Q: The target is UPF0235 protein DCX07_04440 from Planctomycetota, its residues written without a prefix: MRQQAGGVVVAVKAVPGASRDRVVGVLGDCLKIATSTAAEKGKANRALAAALADVLGVSPKSVELVSGPTSPRKEFLVTGLSADEARRRLTEA

The starting antibody Fv, numbered sequentially along its heavy (H:) and light (L:) chains, is: VH: QVQLVQSGAEVKKPGASVKVSCKAFGYTIGDNNLHWVRQAPGQGLEWVGWIFRLDDDTNYAQKFQGRVTMTRDTSISTAYMELSRLRSDDTAVYYCARYKLMINGFDIWGQGTMVTVSS VL: DIQMTQSPSSVSASVGDRVTIACRASESISSYLNWYQQRPGKAPQLLIYAASRLQSGVPSRFSGSGSGTDFTLTINSLQPEDFATYYCQQSYNLVVTFGGGTKLEIK

A model of the two together, with the target as the first chain:
Amino acid sequence: MRQQAGGVVVAVKAVPGASRDRVVGVLGDCLKIATSTAAEKGKANRALAAALADVLGVSPKSVELVSGPTSPRKEFLVTGLSADEARRRLTEA
Amino acid sequence: QVQLVQSGAEVKKPGASVKVSCKAFGYTIGDNNLHWVRQAPGQGLEWVGWIFRLDDDTNYAQKFQGRVTMTRDTSISTAYMELSRLRSDDTAVYYCARYKLMINGFDIWGQGTMVTVSS
Amino acid sequence: DIQMTQSPSSVSASVGDRVTIACRASESISSYLNWYQQRPGKAPQLLIYAASRLQSGVPSRFSGSGSGTDFTLTINSLQPEDFATYYCQQSYNLVVTFGGGTKLEIK
């Protein structure tokens, strides 16, 4: 996770095949998110953002895709959250 | 301090079902995903499936689909795995294991439950 | 499913030896690779996660390396308590798989 002014950039690895959209792992600064949404890339990216918001305990409005709209590796900006606080919240899950 | 304690050994006949319990101590069972892994005598580890921390959502290995049901009762900090239509090749030690996102794997394991299926 | 192949299936060694155990994935798993130790009659215990990170309480004589498809577990200066079976595990995708195990025996 990269600290930026006003937020943190979170790398995401999307994996298909879940019944629901869930964070299912963390590797270094990269979150693995299983997704049920496969057909429309816009819906898939919104589902990933929502799952990220849920595990971090932030509003979905605080999460914005900033890289990789068509890639399995993506980056999201989470505003109003530091890298240290994001890591702390993930340690419990 | 943190531990998973499983129910005792079971002996079953082919065609029966078994339900193994896994009780969490020192943490809240709903805080983490819980997986089940089995080990046939003299063999390696085989993943059975998991139950999600926040609700009753599950994911099963393909070979167990339709025969396994994983549940939990958070009020007594206990998870369950039920395997039906037992065969002799289901004879194994069954483990529950706590999953941690930061590990992508299992930091705490139950002691195991021997399930023997014999005619 | 991603197949995990461990080698060797067994190894005999003496106290004080250096032992290396290999694990190969059928496709790239990045660094989503863990190592477990299982003593006879006991549940597995986590040793290494994320290919190279030591779990809390694990002695520093254990180390892990690799990424992609090829991974190793190394035990420096083997101790009597290290005689056990070792498993690699991947969770790159939703399905978890384990290697077949490597039994480490005292010579």

A: Every structure and outcome here is a computed prediction, untested by experiment.

Q: What is your verdict on H:F52D with L:Y32D: a help, a hindrance, or neither?

A: A large predicted hindrance, so the starting design remains the incumbent. H:F52 rests against R22, and L:Y32 against K13, L27 and K32. The mutant cannot be placed reliably on the target, so what either aspartate does is unclear.

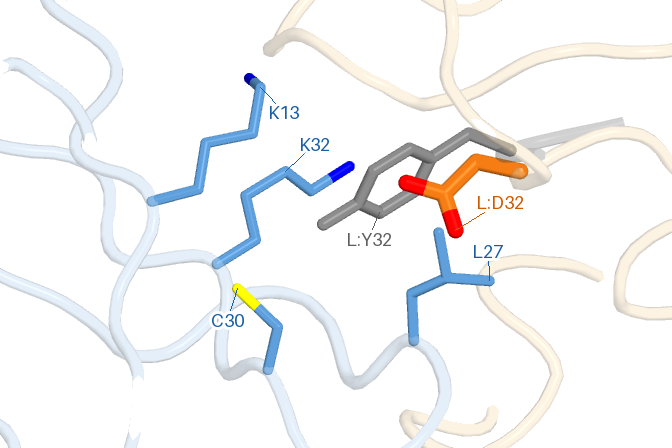
L:Y32D is overlaid on the incumbent's pose near K13, L27 and K32, with the old side chain gray, the new orange and target residues blue. Throughout, dashed lines are the polar contacts of just the one model drawn; a bond that most other predictions lack is treated as absent in the text.

Q: Would H:L54R with H:L101I help or hurt?

A: Help, by prediction, and this mutant becomes the incumbent. H:L54 only grazes D54, whereas arginine forms a salt bridge to it, and neighbouring H:R53 gains one too. H:I101 keeps leucine's contacts with V23, G25 and A93, but loses V24 and a backbone hydrogen bond to V26. Charge pairing may explain the gain, though neither mutation is tested alone.

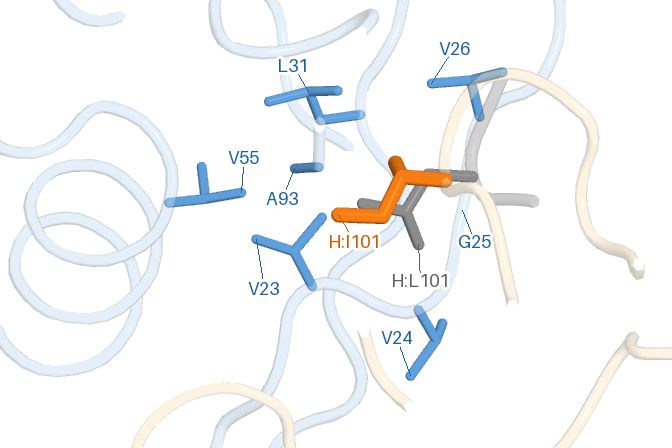
H:L101I is shown with V23, V24, G25, V26 and A93.

Q: What would you expect from H:N32H with H:I101L?

A: Expect weaker binding. Leucine regains V24, but histidine merely leans on A93, where H:N32 hydrogen-bonds to the backbone of E92 and A93. Those bonds may matter more than the recovered packing.

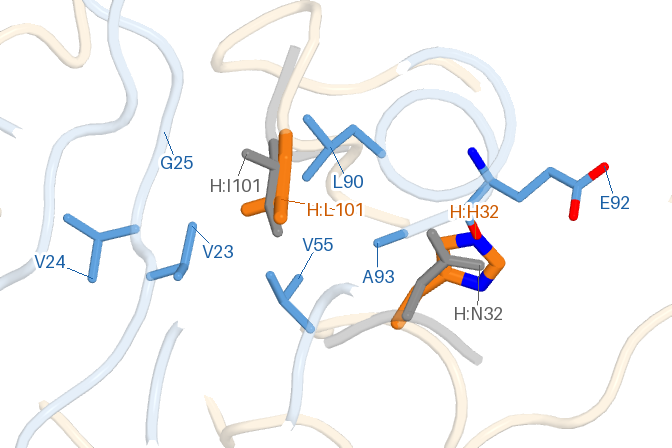
H:I101L and H:N32H appear with V23, V24, E92 and A93.

Q: Is H:D31F with L:Y92W an upgrade or a downgrade?

A: A predicted downgrade. H:F31, like the aspartate, hardly reaches E92 and A93, so its ring finds little to bury against. L:W92 keeps the backbone hydrogen bond to K32 and adds packing on L27, while L:Y32 loses V26. The contacts offer no clear cause.

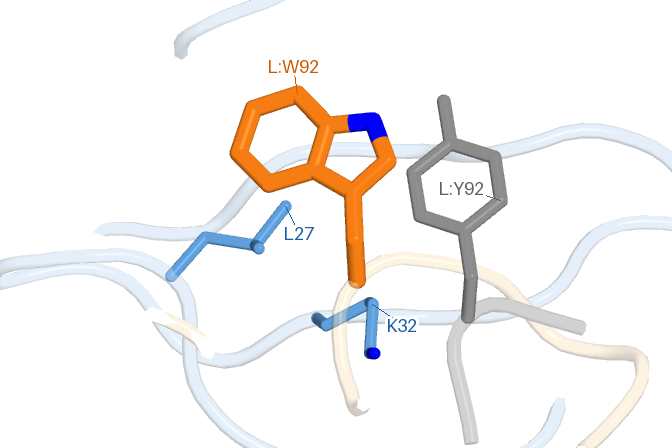
L:Y92W is shown beside L27 and K32.

Q: With H:F52D and H:R54I, does the binder hold on any differently?

A: Yes, its modelled hold weakens. H:D52 still lies against R22 and adds a salt bridge, while H:I54 trades the bridge to D54 for simple packing. A new charge pair does not guarantee a net gain.

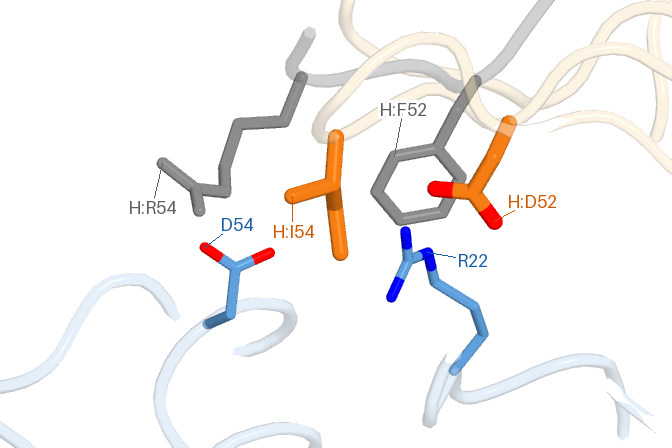
H:F52D and H:R54I appear with R22 and D54.

Q: Should H:R54G with H:N104A be avoided?

A: Yes, predicted binding drops sharply. Glycine gives up the D54 salt bridge. H:N104 sits against G25 and hydrogen-bonds to the V26 backbone, whereas alanine, short and without a polar side chain, only brushes V24 and G25. Either loss could contribute.

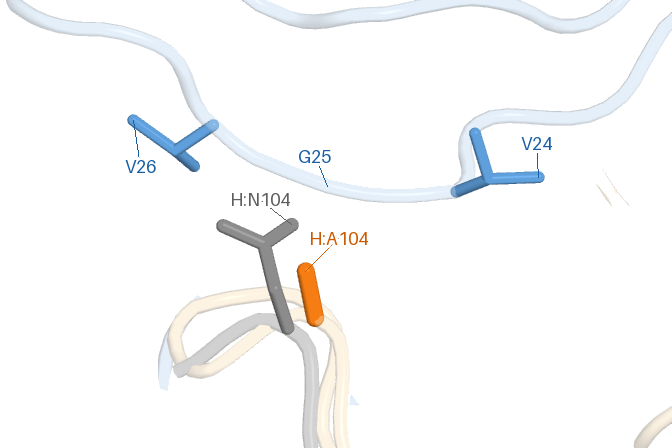
H:N104A is shown with V24, G25 and V26.

Q: Is H:Y99F with H:N104L a help, a hindrance, or neither?

A: A computed hindrance. Without the hydroxyl, H:F99 loses the hydrogen bond to the V24 backbone and most of its contact there. H:L104 touches G25 and L27, but lacks asparagine's bond to V26. Despite its hydrophobic side chains, this stretch seems to want polar partners for its backbone.

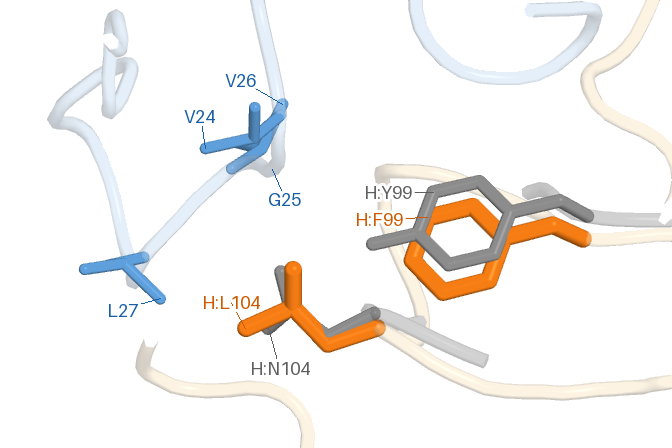
H:N104L and H:Y99F appear along V24 to L27.

Q: Would H:R53K with H:D57Y help or hurt?

A: Hurt, and badly, in the prediction. H:R53 pairs with D54 and rests on V55, while H:D57 forms salt bridges to R20 and R22. Lysine keeps its site's charge and tyrosine does not, but with no dependable pose the blame cannot be divided.

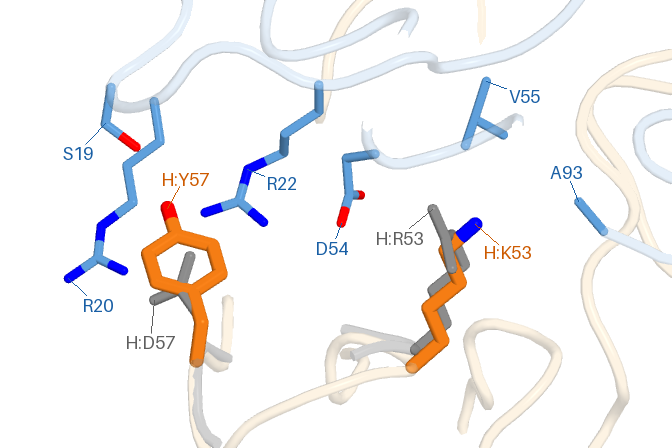
H:D57Y and H:R53K are overlaid on the incumbent's pose near R20, R22, D54 and V55.

Q: What would you expect from H:R54K with L:Y32N?

A: Expect stronger binding, making this the incumbent. The contacts do not explain it: H:K54 has no steady partner in place of arginine's bridge to D54, and L:N32 only skims V26, L27 and K32, where tyrosine packs against the first two.

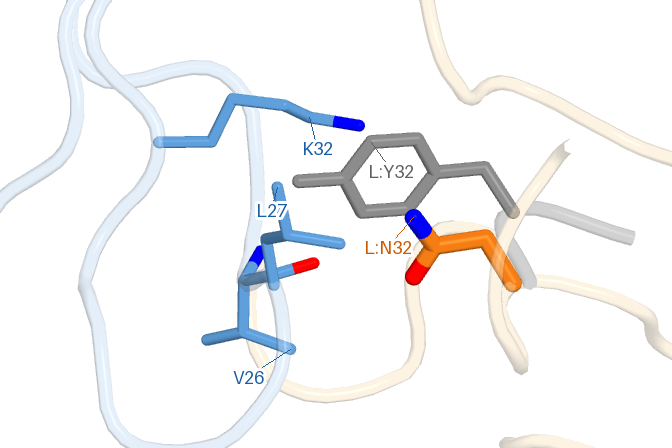
L:Y32N is shown with V26, L27 and K32.

Q: Is H:N104S with L:L94D an upgrade or a downgrade?

A: A steep predicted downgrade. Serine preserves the hydrogen bond to the V26 backbone, but L:D94 loses leucine's packing on A18, V24 and A34, and H:K100 comes off E92. Offering a charge to a hydrophobic patch is the likelier culprit, though it is not isolated.

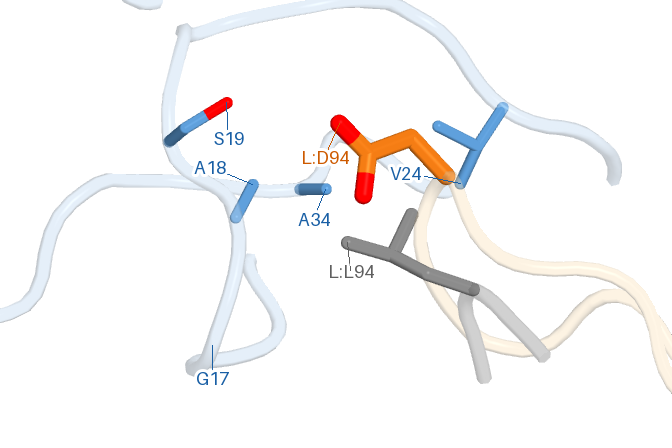
L:L94D appears with A18, V24 and A34.

Q: With H:N32R and H:R53Y, does the hold change?

A: Yes, the modelled hold is far weaker. H:R32 lies against E92 and A93 but keeps only the first of asparagine's hydrogen bonds to their backbone. H:Y53 reduces the D54 salt bridge to a hydrogen bond and loses V55. New bridges from H:K54 to D54 and H:D55 to R20 apparently cannot compensate.

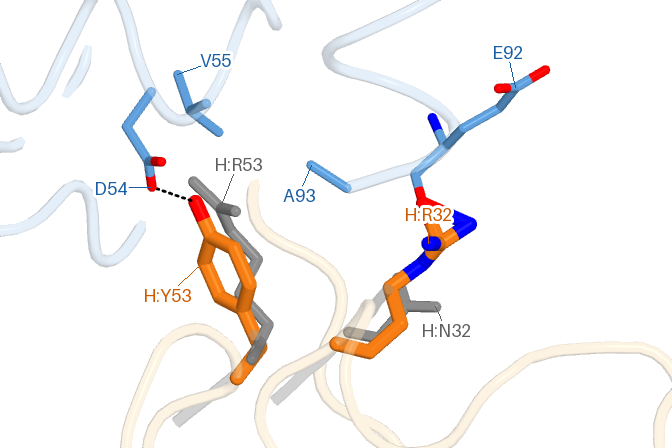
H:N32R and H:R53Y are shown with D54, V55, E92 and A93.

Q: Should H:N32R with H:R53S be avoided?

A: Yes, predicted binding drops, though less steeply. H:R32 now just rests on A93, and H:S53 loses both D54 and V55, while the same two bridges appear elsewhere. Since both mutants share H:N32R, serine seems better tolerated than tyrosine here, for reasons the contacts leave open.

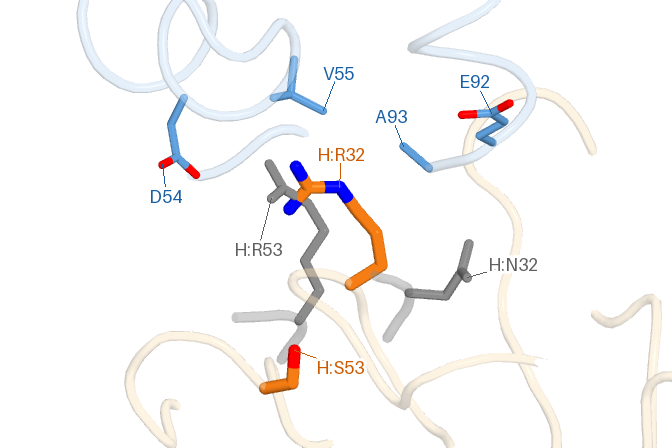
H:N32R and H:R53S appear with D54, V55, E92 and A93.

Q: What is your verdict on H:N104L with L:N93Y?

A: A major predicted hindrance, with no trustworthy pose. L:N93 scarcely meets K32 in the incumbent, whereas H:N104 bonds to the V26 backbone. Leucine's side chain cannot do that, which makes it the more plausible cause.

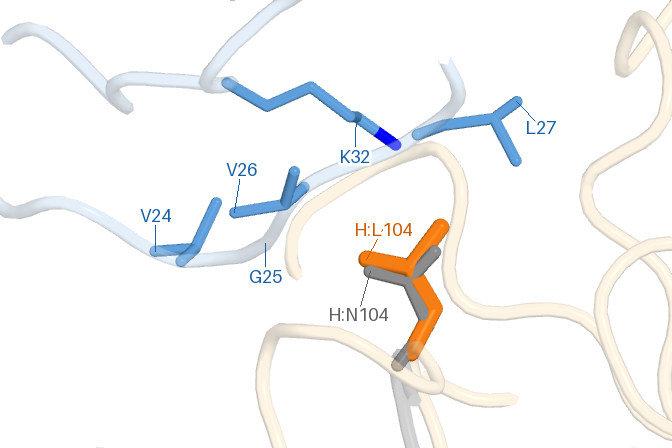
H:N104L is shown with V24 to L27 and K32.

Q: Would H:N33E with L:N93Y help or hurt?

A: Help, as modelled, and both mutations join the incumbent. H:N33 has no steady contact, but glutamate forms a salt bridge to R22. L:Y93 only grazes V24 and K32, so the bridge is the likelier contributor. The surroundings shift too: H:W50 and H:F52 gain packing on R20, while H:D57 loses its bridge to R22. That L:N93Y is tolerated here also points to H:N104L in the previous mutant.

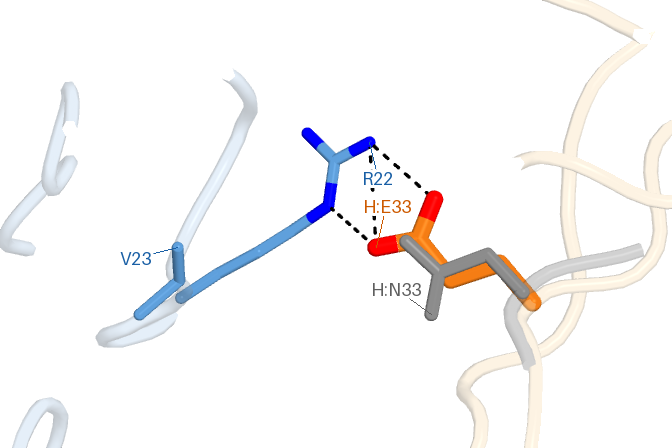
H:N33E appears beside R22 and V23.

Q: What would you expect from H:W50Y with L:Y92E?

A: Expect weaker binding. H:W50 lies against R20 and R22; tyrosine keeps only R22, adding a hydrogen bond. L:E92 gains a salt bridge to K32 but loses L27, and the backbone hydrogen bonds from L:Y92 and L:S91 to K32 disappear. The new polar contacts seem not to repay those losses.

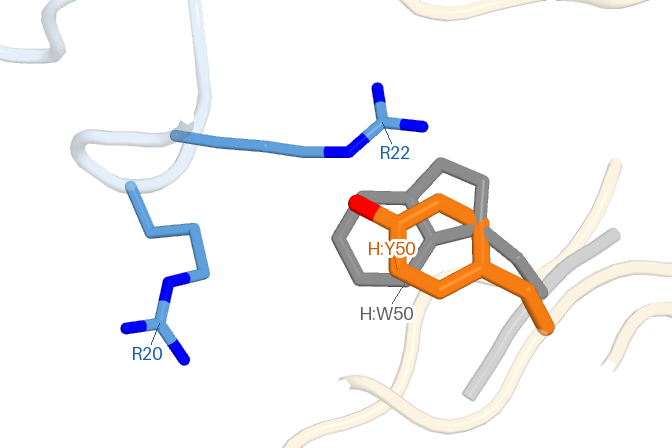
H:W50Y is shown with R20 and R22.

Q: Is H:D55E with H:M102D an upgrade or a downgrade?

A: A severe computed downgrade, and the mutant's placement is uncertain. In the incumbent, H:D55 pairs with R20 and H:M102 nestles against V26 and L90. Glutamate conserves the charge, so I suspect the aspartate, which is poorly suited to those hydrophobic neighbours.

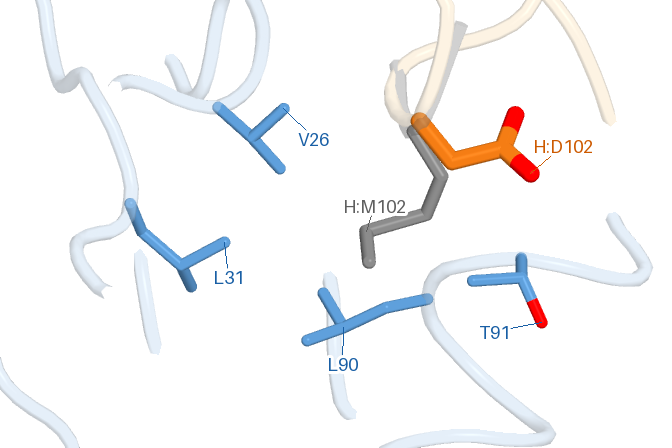
H:M102D appears with V26, L31 and L90.

Q: With H:N59L and L:N32R, does the binder hold on differently?

A: Yes, its predicted hold is much weaker. H:L59 loses a faint contact with S19. L:N32, which in this incumbent hydrogen-bonds to the V26 backbone, becomes an arginine that only packs there. H:W50 and H:F52 also come off R20, suggesting a wider disturbance, although L:L94 gains V24 and A34.

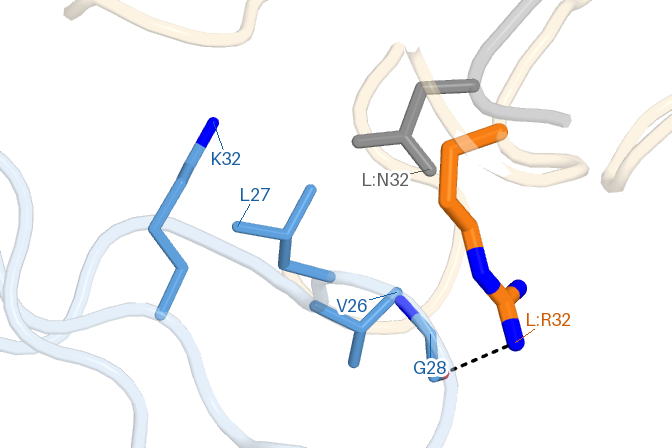
L:N32R is shown with V26, L27 and K32.

Q: Should H:N59D with H:Y99V be avoided?

A: Yes, computed binding falls steeply, and no reliable pose emerges. H:N59 is only marginally near S19, whereas H:Y99 bonds to the V24 backbone. Valine has neither the reach nor the hydroxyl for that, which may account for the fall.

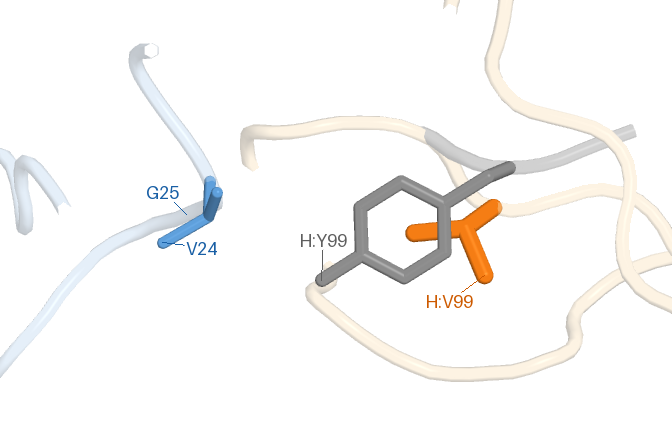
H:Y99V appears beside V24 and G25.

Q: Which design ranks best overall?

A: The incumbent carrying H:N33E, H:L54K, H:L101I, L:Y32N and L:N93Y, which is predicted to bind far better than the start, with a confidently modelled interface. Its sequence is: VH: QVQLVQSGAEVKKPGASVKVSCKAFGYTIGDNELHWVRQAPGQGLEWVGWIFRKDDDTNYAQKFQGRVTMTRDTSISTAYMELSRLRSDDTAVYYCARYKIMINGFDIWGQGTMVTVSS VL: DIQMTQSPSSVSASVGDRVTIACRASESISSNLNWYQQRPGKAPQLLIYAASRLQSGVPSRFSGSGSGTDFTLTINSLQPEDFATYYCQQSYYLVVTFGGGTKLEIK

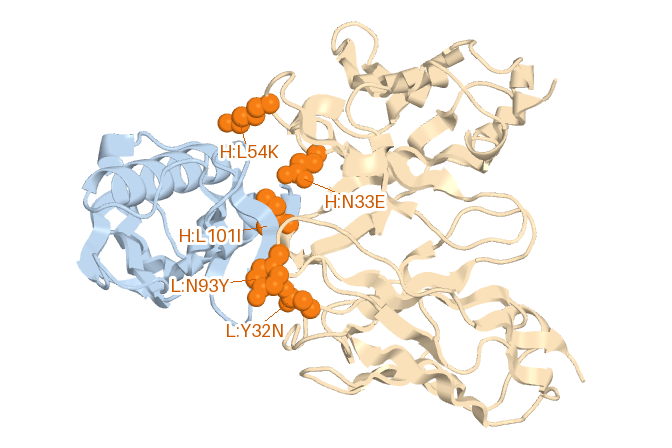
The whole final complex shows the target pale blue, the binder pale orange and side chains differing from the start as orange spheres.

Q: What does this target want from a binder?

A: The predictions favor hydrogen bonds to its backbone: H:Y99 to V24, H:N104 and L:N32 to V26, H:K100 to T91 and H:N32 to E92. Around R20 and R22 they favor acids at H:E33, H:D55 and H:D57, with aromatic rings at H:W50 and H:F52. Opposite D54, they favor the positive H:R53 and H:K54.

Hydrophobic side chains suit H:I101 against V23, G25 and A93, H:M102 against V26 and L90, and L:L94 against V15 and A18. L:Y92 covers L27 and, with L:S91, offers its backbone to K32.

Because the mutations come in pairs, single-position advice is inference. Still, the predictions argue against putting acids on the hydrophobic patches, removing the polar groups that meet the target's backbone, replacing H:R53, or swapping H:N32 or L:N32 for arginine.